The target was ribosomal RNA large subunit methyltransferase H from Gammaproteobacteria.

Target sequence: MRIQLLAIGDRMPRWVADGFDTYSRRLRGKIRLQLVEVPAPRRGKNADIARLVRNEGQRLLAKVEVGAYRIALDEGGRVLTTQMMASRFSTWCEDGSNVAFFVGGADGLSNEAIASVNEIWSLSSLTLAHSLARIVFAEQVYRAYSLMEGLPYHRGERRSLEQ

Starting minibinder: QPVYELDPSSPEALAELRERMGEEGIAAFLAWARENGGEVERADAVRFLNEHPEYKAKFKSADEQYFFLNVLIALLRSQ

All structures and outcomes here are predictions about the interface, and none was tested experimentally.

The first mutant combined Arg47Glu, Tyr66Phe and Leu69Met, and was computed to be favorable, becoming the working design. The starting binder could not be placed reliably on the target. Now its Glu47, in helix 3, formed a salt bridge with target Arg78, despite lying near target Glu119. In binder helix 5, Phe66 rested against target Asn111 and Ile114, and Met69 also met Ile114. Reversing the charge near Arg78 plausibly helped, but the edits could not be credited separately.

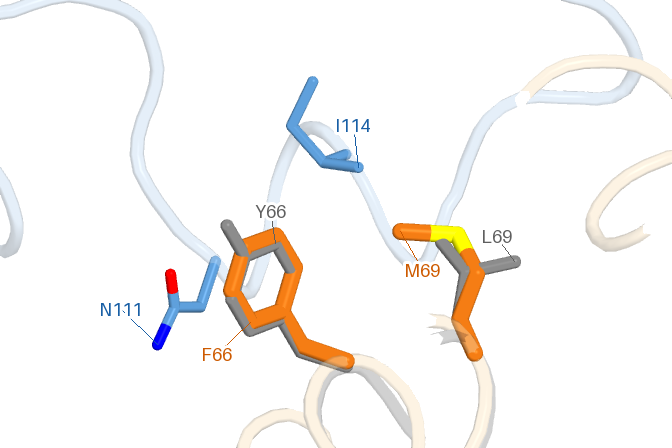
Tyr66Phe and Leu69Met beside target Asn111 and Ile114, with old side chains gray, new ones orange and target residues blue. These views use one predicted model apiece and draw its polar contacts as dashes; the discussion ignores those that don't recur across predictions.

Adding Val40Gly and Arg42Lys was predicted to boost binding, and both edits were kept. In a binder loop, Val40 had leaned on target Gly77, whereas glycine only grazed Gly76 and Gly77. Binder Lys42 retained the arginine's salt bridge to target Asp74 and traded packing against Ile120 for Asp74 and Gly76. Binder Lys42 and Ala43 gained backbone hydrogen bonds with the backbone of target Gly76, although binder Lys56 lost its bond to target Ala115. Together, the edits probably let the main chains approach more closely.

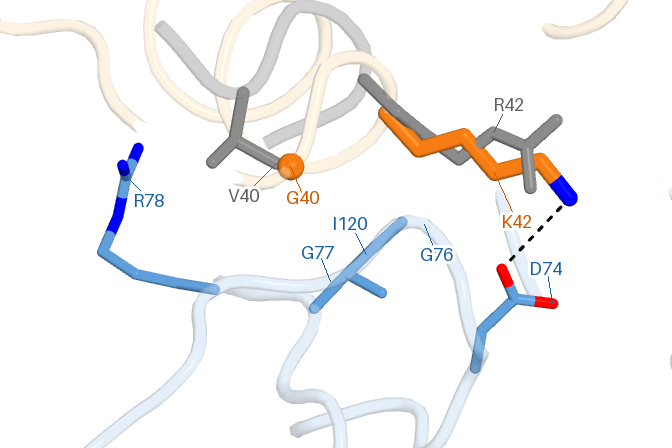
Arg42Lys and Val40Gly with target Asp74, Gly76, Gly77, Arg78 and Ile120.

The mutant carrying Glu47Leu and Gln65Ala was expected to be a much weaker binder and was dropped. Leucine lost the salt bridge to target Arg78 and merely brushed Asn118 and Glu119, while alanine kept little of the glutamine's packing against target Ala115. Binder Lys42 and Ala43 also lost packing. The missing salt bridge was a likely contributor, though neither edit was tested alone.

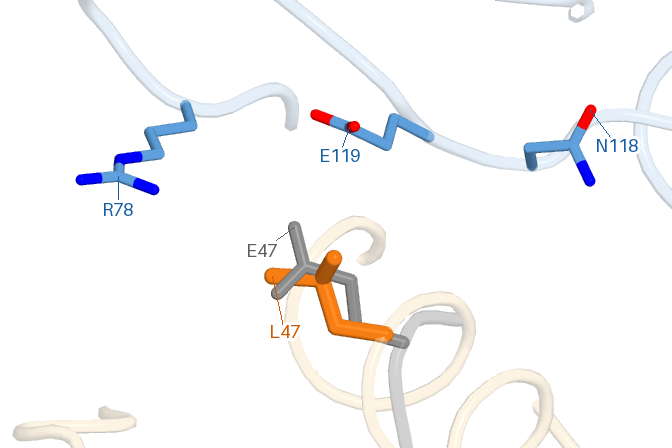
Glu47Leu with target Arg78, Asn118 and Glu119.

For Ala62Ile, in helix 5, the predicted effect was negative, so alanine stayed. Alanine had touched target Glu112, and isoleucine reached Asn111 as well, but binder Asp63 lost its hydrogen bond to that asparagine. The branched side chain may have disturbed a polar contact worth more than the added packing.

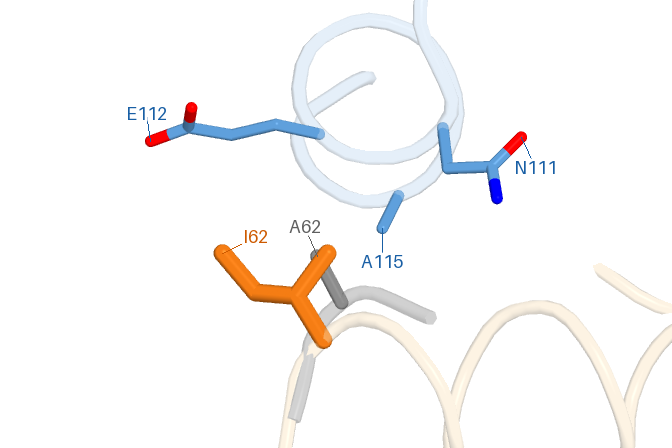
Ala62Ile with target Asn111, Glu112 and Ala115.

Trp32Tyr, in helix 2, was superior by the score and entered the working design. Tryptophan had made no consistent contact with the target, and tyrosine only skimmed target Arg78. However, binder Asn36, a helical turn away, now settled against that arginine, so the benefit may have been indirect.

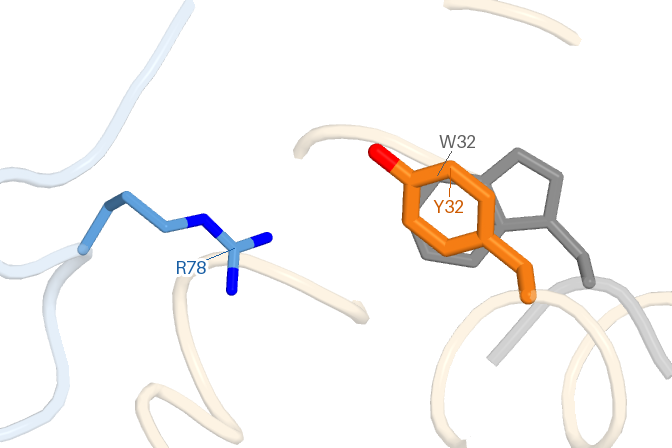
Trp32Tyr with target Arg78.

Asn50Lys, in helix 3, was predicted to diminish binding sharply and was not kept. The asparagine had hydrogen-bonded to the backbone of target Val117 and Asn118. Lysine instead lay against Asn118 and bonded to target Tyr69. That new bond apparently could not replace the fit of a short amide against the target's main chain.

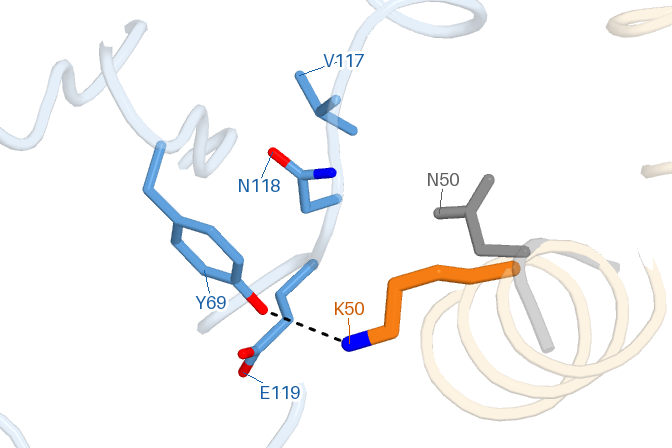
Asn50Lys with target Tyr69, Val117, Asn118 and Glu119.

The Phe66Ile mutant was expected to be a stronger binder and became the working design. Isoleucine preserved the ring's contacts with target Asn111 and Ile114 and added Ala115. Binder Ala62 also reached target Asn111, while binder Met69 came away from Ile114. A compact, branched hydrophobic side chain seemed to suit this face of the target helix better than an aromatic ring.

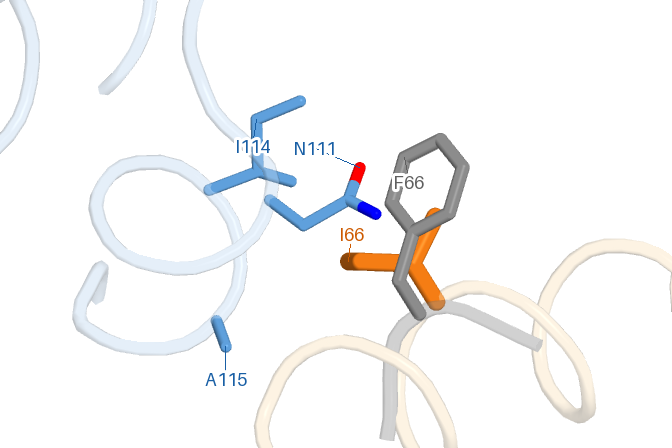
Phe66Ile with target Asn111, Ile114 and Ala115.

Pairing Lys42Gln with Asn50Met was computed to be highly unfavorable, and neither edit was retained. The mutant had no trustworthy placement on the target, so its contacts could not be read. Glutamine lacks the charge that had paired with target Asp74, and methionine lacks the amide that had bonded to the target backbone. Either loss, or both, could have been responsible.

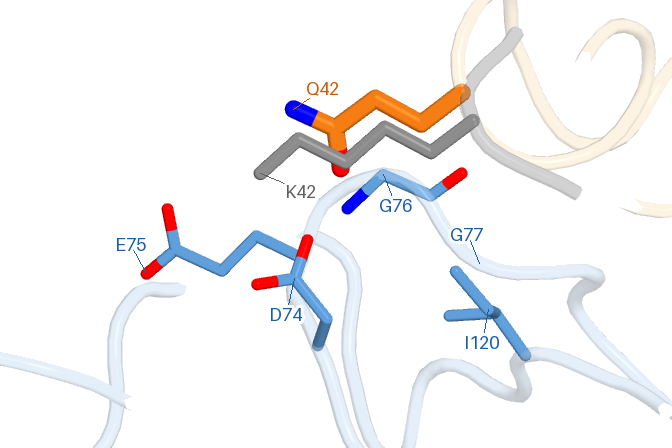
Lys42Gln, laid onto the working design's pose, with target Asp74, Glu75, Gly76, Gly77 and Ile120.

The predicted effect of Asn36Gln was essentially neutral, and asparagine remained. Both side chains lay against target Arg78, suggesting that this site had room for an extra methylene when the neutral amide was preserved.

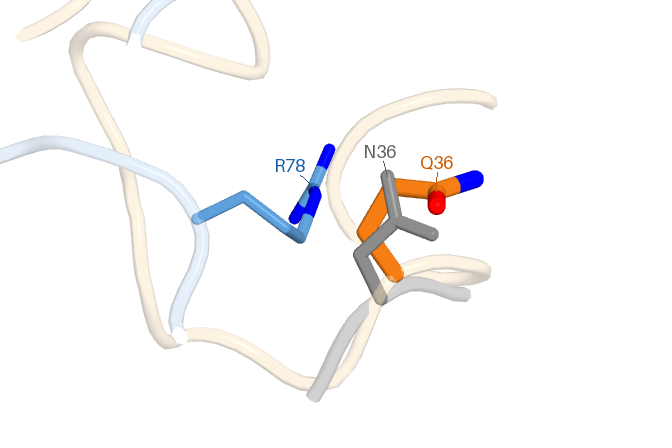
Asn36Gln with target Arg78.

Ala43Ile, in helix 3, was far inferior by the score and was discarded. Alanine had nestled among target Gly77, Arg78 and Ile120, with its backbone bonded to that of Gly76. With isoleucine, no dependable arrangement of the complex emerged. Most likely the space fitted a methyl group, and a bulky branch held the backbones apart.

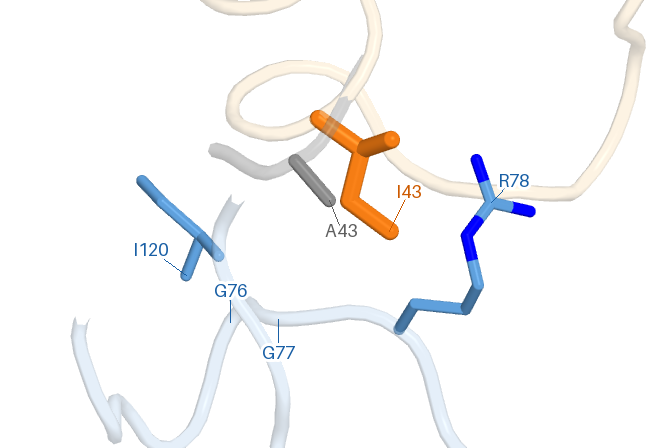
Ala43Ile with target Gly76, Gly77, Arg78 and Ile120.

Asn36Glu was predicted to diminish binding, leaving the working design unchanged. An acid near target Arg78 might have formed a salt bridge, but glutamate lost the asparagine's packing there and found no lasting target contact. Perhaps the arginine, already paired with binder Asp44 and Glu47, had little to offer another carboxylate.

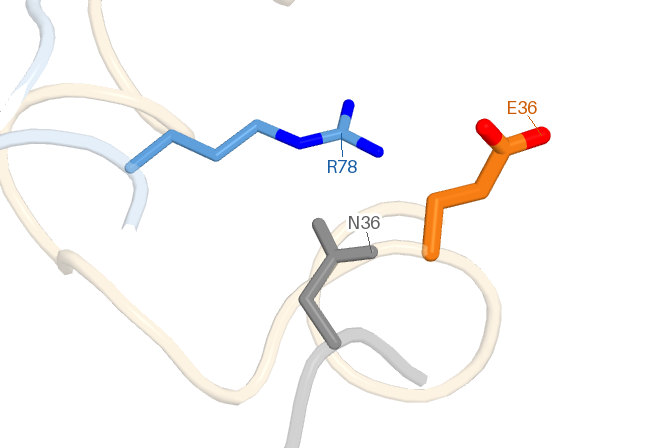
Asn36Glu with target Arg78.

The loop edit Glu39Trp was computed to be unfavorable and was set aside. Both residues hydrogen-bonded to target Arg78 through their backbone, and the indole added no packing against the target. The contacts did not explain the decline.

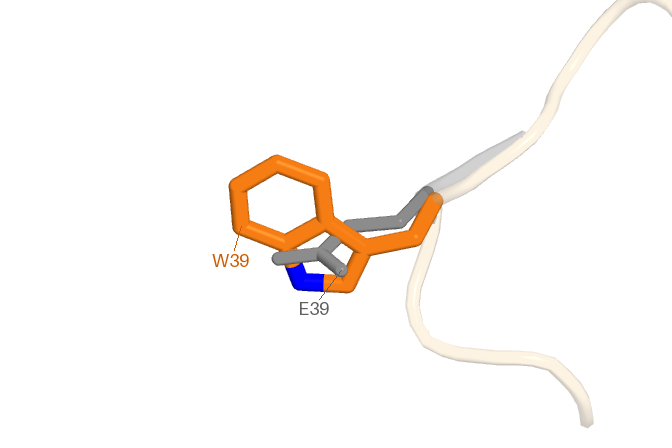
Glu39Trp in the binder, with no target residue near enough to be drawn.

With Asn50Gln, the mutant was expected to be a much weaker binder, so asparagine stayed. Glutamine still bonded to the backbone of target Val117, but only rested against Asn118. Elsewhere, binder Asn36 and Glu39 lost their contacts with target Arg78, and binder Lys42 lost its packing against target Asp74. Because the amide was unchanged, length was the likely problem, with the extra methylene perhaps shifting the whole binder.

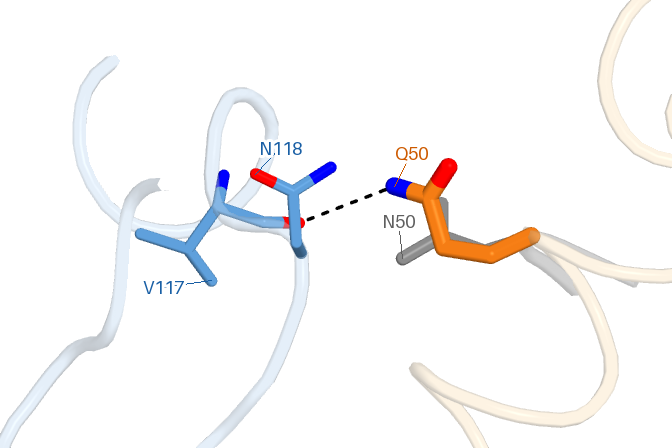
Asn50Gln with target Val117 and Asn118.

For Gly40Gln, the predicted effect was strongly negative, and glycine was retained. Where glycine had only skirted the target loop, glutamine lay against target Arg78 and hydrogen-bonded to it, and packing increased elsewhere. Yet the backbone bonds from binder Glu39 to target Arg78 and from binder Lys42 to target Gly76 disappeared, as did the lysine's packing against Asp74. The close fit of the main chain appeared to matter more than the new contacts.

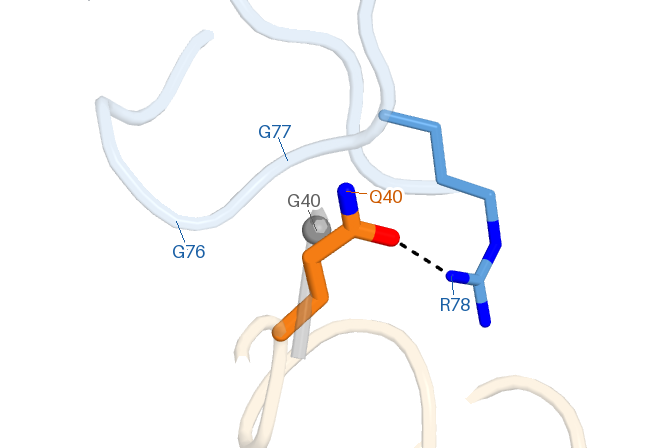
Gly40Gln with target Gly76, Gly77 and Arg78.

Tyr32Gln was about level with the working design by the score and was not adopted. The tyrosine's glancing contact with target Arg78 vanished, while binder Gln65 gained a hydrogen bond to the backbone of target Ala115. The earlier gain at this position may therefore have owed more to removing tryptophan than to introducing tyrosine.

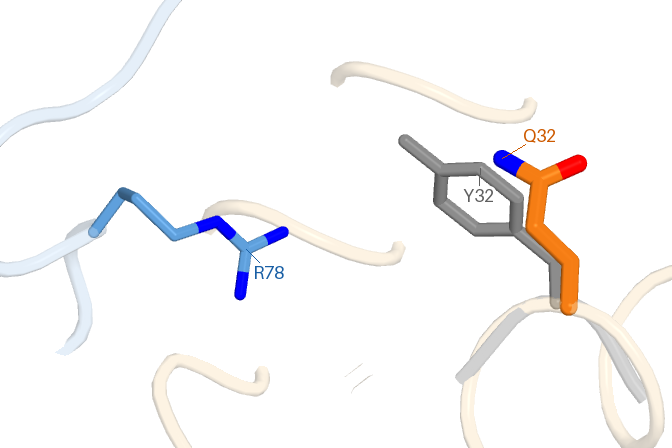
Tyr32Gln with target Arg78.

Asn36Tyr was computed to be very unfavorable and was rejected. Tyrosine still lay against target Arg78, but binder Glu39 lost its backbone bond to that arginine, and binder Gln65 lost its packing against target Ala115. Since glutamine had been tolerated here, the larger, rigid ring may have disturbed the seating of the binder.

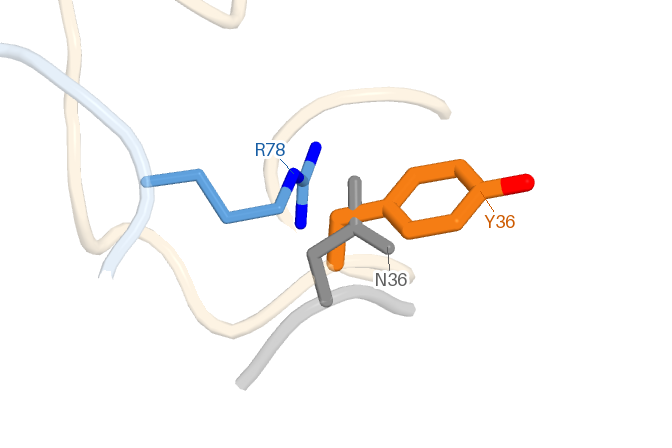
Asn36Tyr with target Arg78.

The best design overall was the working design reached with Phe66Ile. Relative to the start, it carried Trp32Tyr, Val40Gly, Arg42Lys, Arg47Glu, Tyr66Ile and Leu69Met. It was expected to be a far stronger binder, and its interface was predicted with confidence.

Final sequence: QPVYELDPSSPEALAELRERMGEEGIAAFLAYARENGGEGEKADAVEFLNEHPEYKAKFKSADEQIFFMNVLIALLRSQ

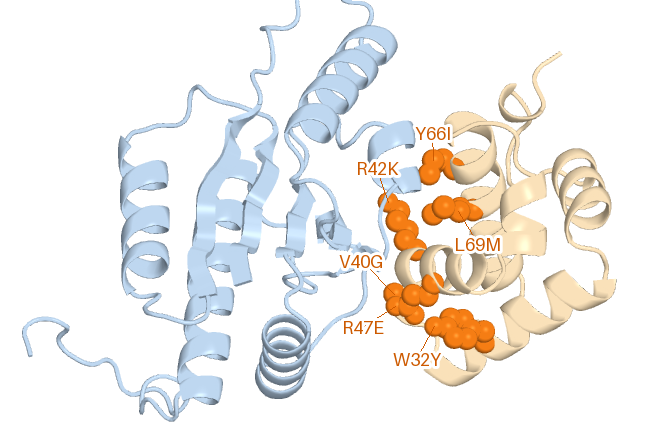
The whole final complex, with the target pale blue, the binder pale orange and side chains that differ from the start as orange spheres.

The predictions favored a binder whose main chain lay close to the target loop from Gly76 to Arg78, with glycine at binder position 40, alanine at 43, and backbone hydrogen bonds from 39, 42 and 43. Complementary charges flanked this contact: binder Lys42 faced target Asp74, and binder Asp44 and Glu47 faced target Arg78, beside a neutral amide at binder position 36. Binder position 50 called for asparagine, apparently the length needed to bond to the backbone of target Val117 and Asn118. Along the target helix from Asn111 to Ala115, the preferred binder residues were a small Ala62 and a branched, hydrophobic Ile66, accompanied by a hydrogen bond from Asp63 and packing from Gln65.

On the binder, the predictions argued against bulk at 40, 43 and 62, longer side chains at 50, an acid or aromatic ring at 36, and tryptophan at 32 or 39. Removing the charge at 42 or 47 also looked risky, although each was tried only alongside another edit. New side-chain contacts generally did not pay when they cost hydrogen bonds involving the backbone.